The target is probable small nuclear ribonucleoprotein G from Arabidopsis thaliana.

Target sequence: MSRSGQPPDLKKYMDKKLQIKLNANRMVTGTLRGFDQFMNLVVDNTVEVNGNDKTDIGMVVIRGNSIVTVEALEPVGRSS

Starting nanobody, numbered sequentially along the chain: QVQLQESGGGLVQPGGSLRLSCAASGFTIRDYIVGWFRQAPGKEREFVAASIVRSGLTNYADSVKGRFTISTDNAKNTVYLQMNSLNSGDTAVYYCAARDERDVDILRISDFYYWGQGTQVTVSS

Folding the sequences together gives this model.
């Protein structure tokens, strides 16, 4: 069983469109505008996906403790 | 009771500067997301700036980036908006707003829970 590690470095995702999976199978897409060391994210042009329903929710703060995955929807640089 | 009280609005010349203040009582701003919104006549309220106070994370509307700065003073329990290089498009009623960050996993900036009464900023042209 792996131990907890450091949060991923989100610098390469700044200003990129992301797909963010949350707990309870919730999902949003949007553009990353900021983050902190707790993985709280500021996301703009955010669309909340709930089944077949997509809702524009604008600029939001997403709590780091609710995030399951973060995936870029456009090219990002390779980690060095 | 939770209260937010704005001050510092007024008439200002184009290119001028103004600093808005928002004194908070009934809660400690460090545990909150704080922000500034504005509403021009006939327009919907729009986002201006926000900060997660505990981490210092900030974000701004594109229309004000580089000109406006949100900041806080935890000792005075006060939120500020420094507005520079003002133009007629910045004329609006400005509202201070707050929401407890601890109780949500997605927080829409536009869904702030506590609001001030607003302060008028007028940029003469």
């Amino acid at each position: 069983m792996s131990r907890s590690g450091q949060p991923p470095d989100l610098k390469k995702y700044m200003d990129k469109k992301l797909q963010i999976k949350l707990n309870a199978n919730r999902m949003v897409t949007g553009t990353l505008r900021g983050f902190d060391q707790f993985m709280n994210l500021v996301v703009d042009n955010t669309v909340e996906v709930n089944g077949n329903d997509k809702t524009d929710i604008g600029m939001v703060v997403i709590r780091g403790n609710s995030i399951v995955t973060v995936e870029a929807l456009e090219p990002v640089g390779r980690s060095s | 009771q939770v209260q937010l009280q704005e001050s510092g609005g007024g008439l200002v010349q184009p290119g001028g500067s103004l600093r808005l203040s928002c004194a908070a009582s009934g809660f400690t701003i460090r545990d909150y997301i704080v922000g500034w919104f504005r509403q021009a006549p006939g327009k919907e309220r729009e986002f201006v700036a926000a900060s997660i106070v505990r981490s210092g994370l900030t974000n701004y509307a594109d229309s004000v980036k580089g000109r406006f700065t949100i900041s806080t003073d935890n000792a005075k329990n006060t939120v500020y908006l420094q507005m520079n290089s003002l133009n007629s498009g910045d004329t609006a009623v400005y509202y201070c707003a707050a929401r407890d960050e601890r109780d949500v996993d997605i927080l829409r900036i536009s869904d702030f829970y506590y609001w001030g009464q607003g302060t008028q900023v007028t940029v003469s042209s």

All structures and outcomes here are computed predictions, not experimental measurements.

Candidate 1 makes Leu57→Lys in the binder's CDR2. The starting design has no reliable placement on the target, so the leucine's contacts are unknown. The substitution is predicted to weaken binding. The lysine variant cannot be placed either, leaving no structural explanation.

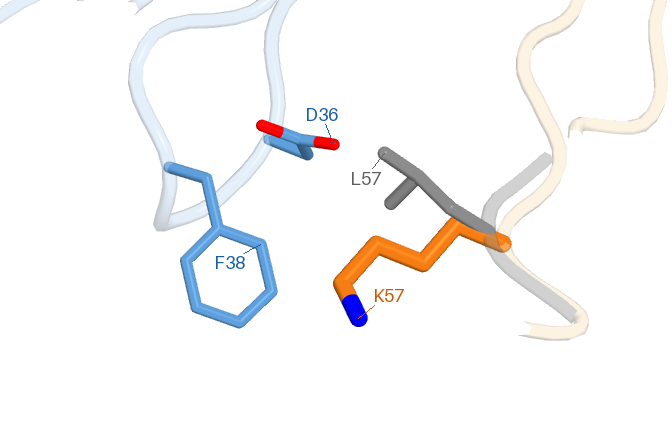
Leu57→Lys near target Asp36 and Phe38, with the old binder overlaid on the new pose, the old side chain gray, the new one orange and target residues blue. Each close-up shows one of several predicted models, with close polar atoms joined by dashes; only those that persist from model to model count as bonds in the text.

Candidate 2 tries Leu57→Asn in the same unplaced parent. Predicted binding weakens again. The complex remains uncertain, though both results suggest that this position prefers a nonpolar side chain.

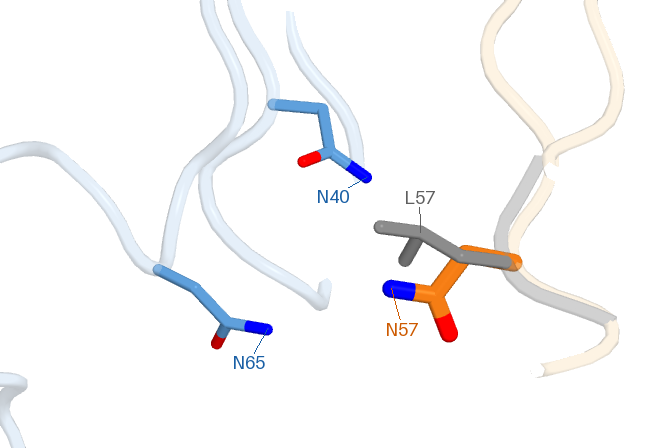
Leu57→Asn near target Asn40 and Asn65, with the old binder overlaid on the new pose.

Candidate 3 makes Arg99→Ile in CDR3, where the arginine's contacts are likewise unknown. It is predicted to strengthen binding greatly and becomes the parent. Ile99 makes no consistent contact with the target, so the benefit may be indirect, perhaps through the shape of the loop.

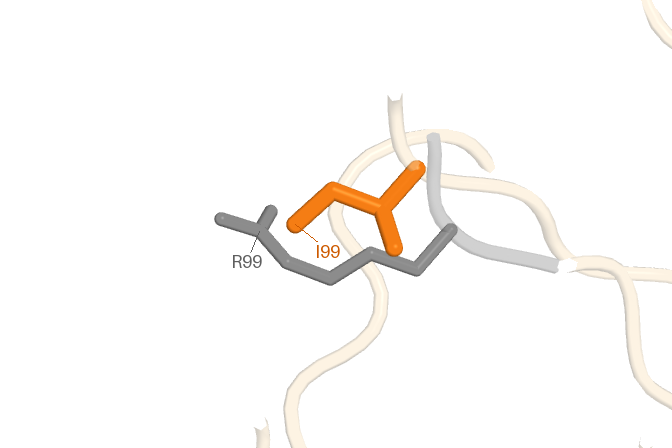
Arg99→Ile, with no target residue near enough to draw.

Candidate 4 makes Leu107→Ile in CDR3, where the leucine's backbone hydrogen-bonds to that of target Val61. Binding is predicted to weaken. The bond persists and binder Ile33 now rests against Val61, so the contacts do not explain the loss.

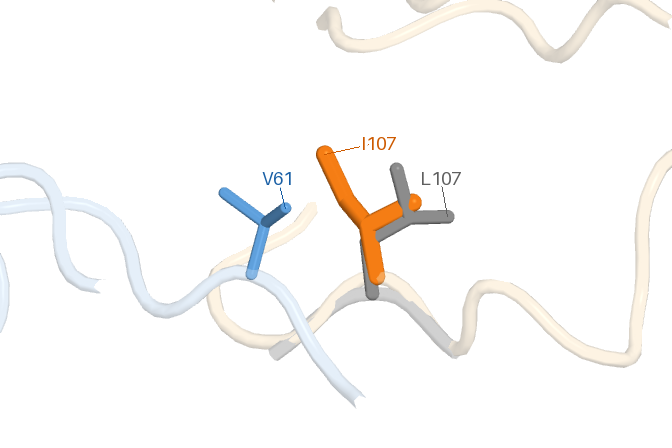
Leu107→Ile beside target Val61.

Candidate 5 makes Ile109→Asn in CDR3. The isoleucine lies against target Met59 and shares a backbone hydrogen bond with it. The substitution is predicted to strengthen binding and is carried forward. Asn109 keeps neither contact reliably. A polar residue may let the loop settle more favorably, but the contacts alone give no reason for the gain.

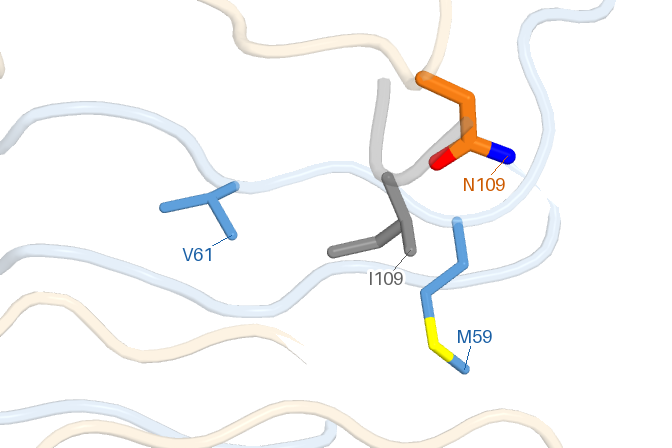
Ile109→Asn with target Met59 and Val61.

Candidate 6 repeats Leu107→Ile in the new parent, whose leucine both touches target Val61 and pairs with its backbone. Predicted binding weakens sharply. Both interactions survive, and binder Arg108 gains contact with target Val60. Branching next to the backbone may suit this version of the loop poorly, although no lost contact shows it.

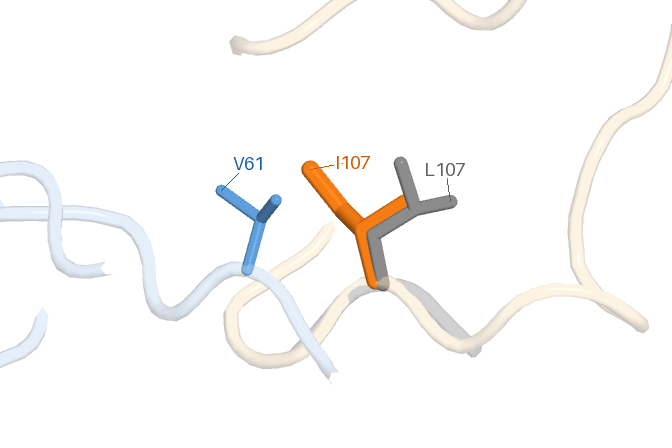
Leu107→Ile beside target Val61.

Candidate 7, Leu107→Gln, puts a polar amide at that same contact with target Val61. It is predicted to weaken binding greatly. The backbone bond remains, but the packing against valine disappears, and binder Asp62 comes close to the like-charged target Asp44. Either change could contribute.

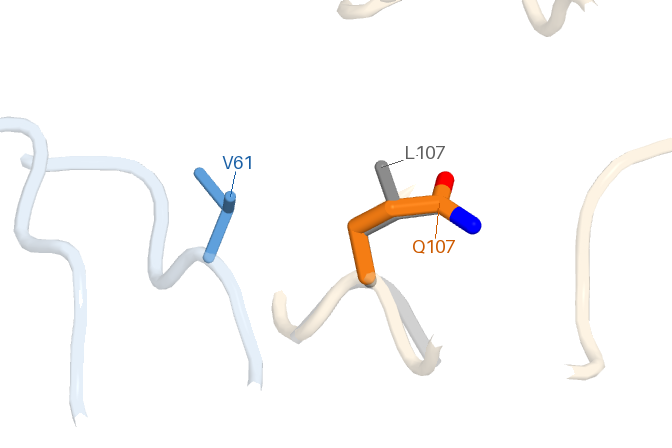
Leu107→Gln beside target Val61.

Candidate 8 makes Ile106→Glu in CDR3, replacing a side chain nestled against target Leu22 and Val60. A large weakening of binding is predicted. Glutamate still touches Leu22 and forms a salt bridge with target Arg26, but it sits near target Glu48 and loses Val60, which binder Arg108 now contacts. Placing a charge in a hydrophobic patch beside another acid probably costs more than the salt bridge returns.

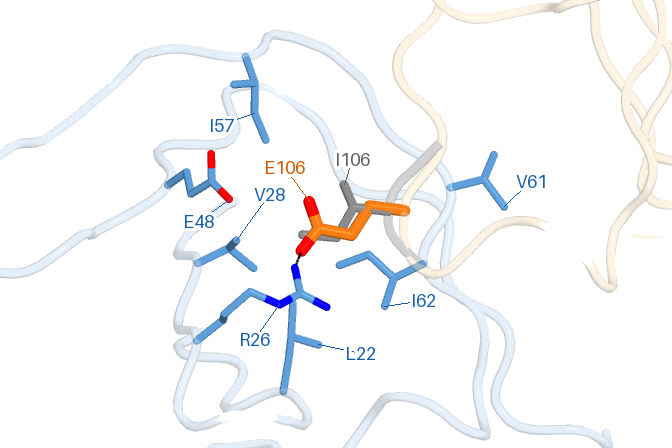
Ile106→Glu among target Leu22, Arg26, Val28, Glu48, Ile57, Val61 and Ile62.

Candidate 9 combines Ile33→Val + Glu101→Leu + Leu107→Ile. In the parent, CDR1 Ile33 has no lasting target contact, CDR3 Glu101 meets target Arg63 through packing and a backbone hydrogen bond, and Leu107 engages target Val61. Predicted binding is essentially unchanged, and the parent stays. Val33 finds no steady partner, Leu101 only grazes target Asn40, Val61 and Arg63, and Ile107 keeps both Val61 interactions. Binder Arg54 gains contact with target Phe38. Since Ile107 alone is costly, the accompanying substitutions appear to compensate.

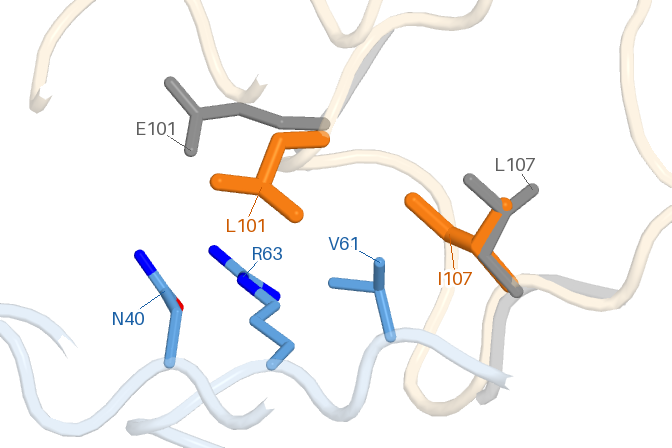
Leu107→Ile and Glu101→Leu with target Asn40, Val61 and Arg63.

Candidate 10 combines Leu57→Ala + Val104→Thr + Leu107→Met. Binder Leu57 sits against target Gly34, Phe35, Asp36, Asn40 and Val42, while CDR3 Val104 brushes target Arg63 and Leu107 holds target Val61. The combination is predicted to weaken binding greatly. The binder can no longer be placed reliably, and this candidate alone cannot separate the causes.

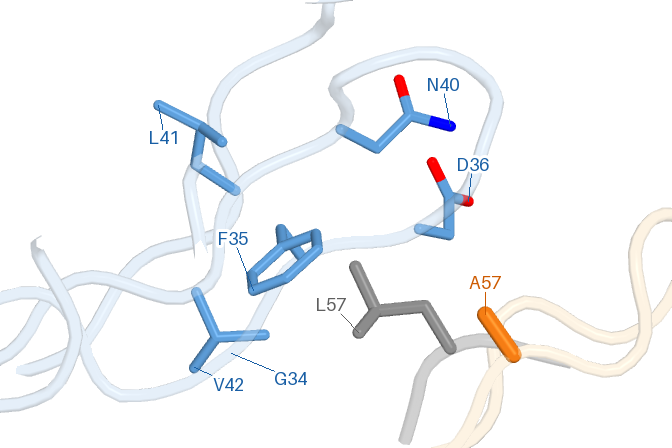
Leu57→Ala with target Gly34, Phe35, Asp36, Asn40, Leu41 and Val42.

Candidate 11 isolates Leu107→Met at the contact with target Val61. Predicted binding is much weaker. Methionine preserves the packing and the backbone bond, so the contacts offer no explanation, though its more flexible chain may be costlier to hold in place.

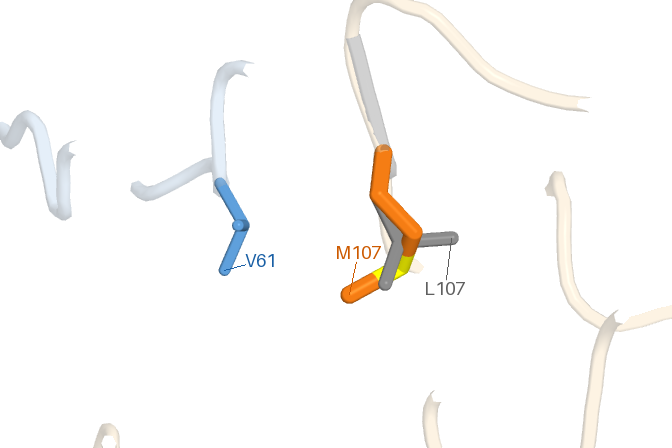
Leu107→Met beside target Val61.

Candidate 12 isolates Leu57→Ala, shortening the side chain that covers the target patch around Phe35 and Val42. This too is predicted to weaken binding greatly, and no dependable pose remains. A methyl group probably cannot fill the space, which suggests that Leu57 anchors CDR2.

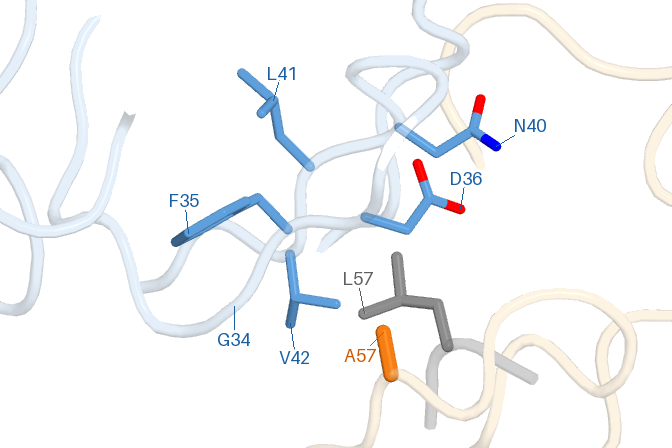
Leu57→Ala with target Gly34, Phe35, Asp36, Asn40, Leu41 and Val42.

Candidate 13, Leu57→Phe, puts an aromatic ring on the same patch. Binding is predicted to weaken. Phenylalanine keeps the leucine's partners and adds target Leu41, but binder Ser55 loses its packing against target Asp36, as does binder Asn59 against target Met59. The larger ring may displace its CDR2 neighbors.

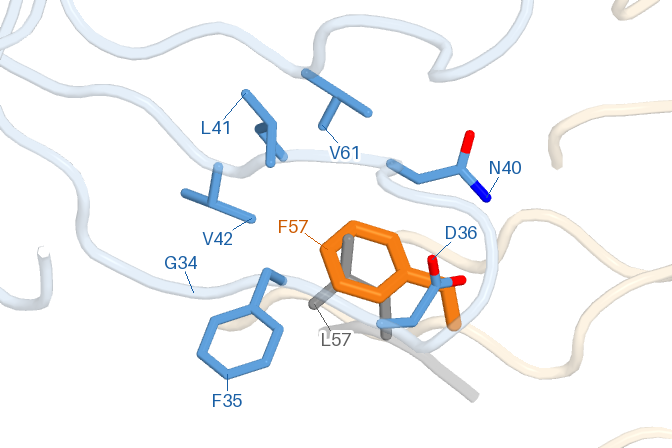
Leu57→Phe with target Gly34, Phe35, Asp36, Asn40, Leu41, Val42 and Val61.

Candidate 14 combines Ser55→Arg + Leu57→Val + Asp105→Asn. Beside the patch under Leu57, binder Ser55 hydrogen-bonds to target Asp36 and lies against it and Phe38. In CDR3, Asp105 forms a salt bridge with target Arg26, pairs with the backbone of target Arg63 and touches target Ser66. Predicted binding weakens sharply, with no trustworthy pose. Crowding at position 55, shorter reach at 57 and lost charge at 105 are all possible causes.

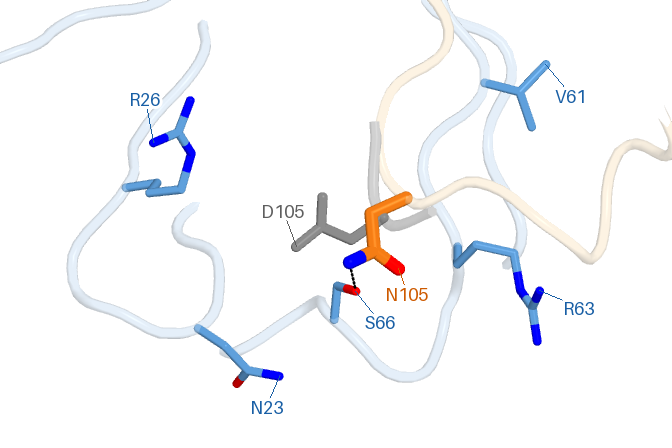
Asp105→Asn with target Asn23, Arg26, Val61, Arg63 and Ser66.

Candidate 15 makes Asp105→Thr, removing the acid paired with target Arg26. Binding is predicted to stay about the same, and the parent is retained. Threonine loses the salt bridge but keeps the backbone bond to target Arg63 and the contact with target Ser66, so the charge seems dispensable.

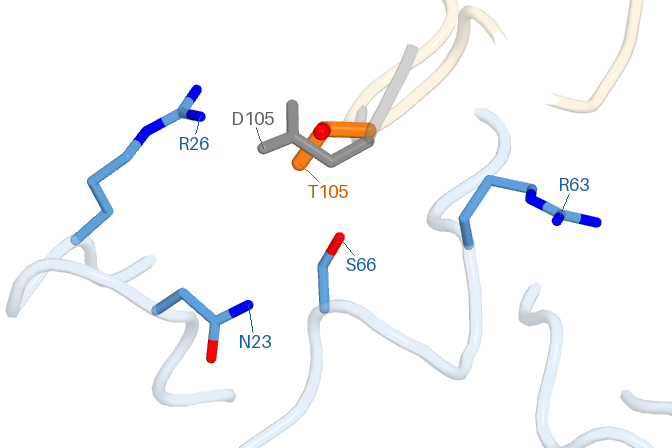
Asp105→Thr with target Asn23, Arg26, Arg63 and Ser66.

Candidate 16 combines Glu101→Leu + Val104→Lys + Leu107→Ile. The parent's Glu101 bonds to and rests on target Arg63, Val104 skims that arginine, and Leu107 engages target Val61. The set is predicted to strengthen binding and becomes the parent. Leu101 lightly touches target Asn40 and Arg63, Lys104 only brushes Arg63, and Ile107 keeps just the backbone bond. Elsewhere, binder Ile33, Arg54 and Arg102 gain packing against target Val61, Phe38 and Arg63, respectively, which may explain the gain. Relative to candidate 9, this design both retains Ile33 and adds Lys104, so neither can take sole credit.

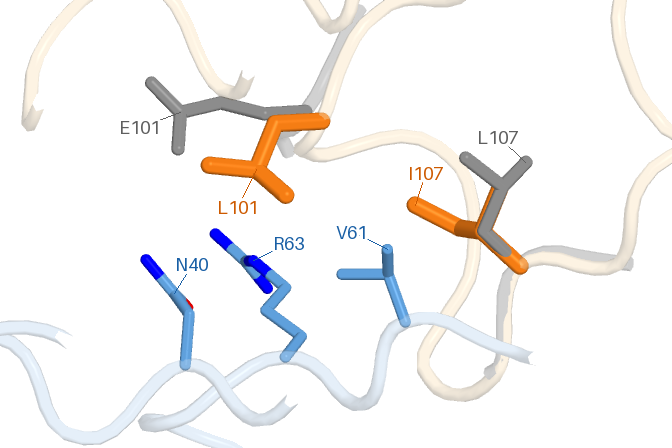
Leu107→Ile and Glu101→Leu with target Asn40, Val61 and Arg63.

Candidate 17 combines Ile52→Asn + Leu57→Phe + Lys104→Gln. In CDR2, Ile52 contacts target Asn40 and Val61 and Leu57 covers its usual patch, while CDR3 Lys104 grazes target Arg63. Binding is predicted to weaken greatly, and the binder's placement becomes uncertain. Phe57 is unfavorable by itself in the previous parent, and a polar residue at 52 may remove useful packing, but their shares are unresolved.

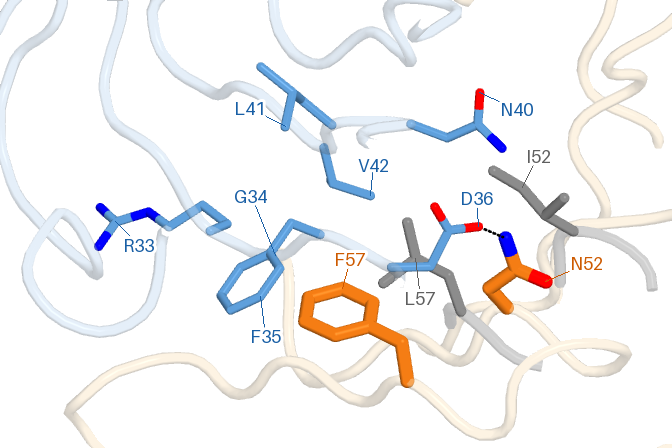
Leu57→Phe and Ile52→Asn with target Arg33, Gly34, Phe35, Asp36, Asn40, Leu41 and Val42.

The best design overall is candidate 16, carrying Arg99→Ile + Glu101→Leu + Val104→Lys + Leu107→Ile + Ile109→Asn. It has a confidently modelled interface and is predicted to bind far more strongly than the start.

Final sequence: QVQLQESGGGLVQPGGSLRLSCAASGFTIRDYIVGWFRQAPGKEREFVAASIVRSGLTNYADSVKGRFTISTDNAKNTVYLQMNSLNSGDTAVYYCAAIDLRDKDIIRNSDFYYWGQGTQVTVSS

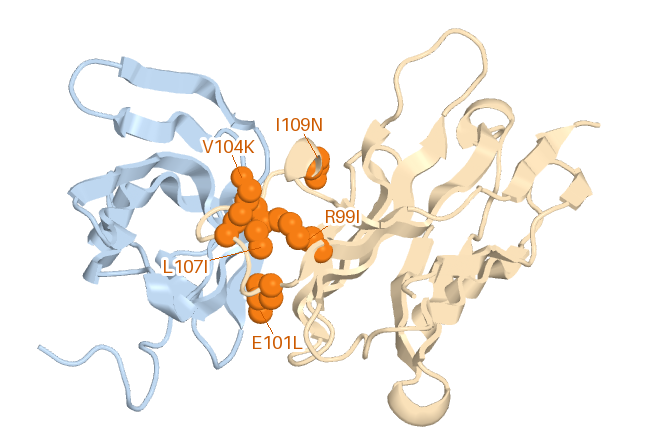
The whole final complex, with the target pale blue, the binder pale orange and side chains that differ from the start as orange spheres.

The predictions favor a binder that holds this target through both CDR2 and CDR3. In CDR2, they favor leucine at 57 against target Gly34, Phe35, Asp36, Asn40 and Val42, over the smaller, aromatic or polar alternatives tried. Nonpolar Ile52 and small, hydrogen-bonding Ser55 flank it, although neither is tested alone.

CDR3 pairs its backbone with target Arg63 and Val61 through positions 105 and 107. Position 105 accepts aspartate or threonine, while 106 favors hydrophobic isoleucine against target Leu22 and Val60, and binder Arg108 adds a salt bridge to target Glu48. At 107, leucine beats every single substitution tried, and isoleucine is tolerated only alongside other changes. Isoleucine at 99 and asparagine at 109 are favored despite lacking steady target contacts. The predictions argue against resizing Leu57, placing an acid at 106, or putting glutamine or methionine at 107.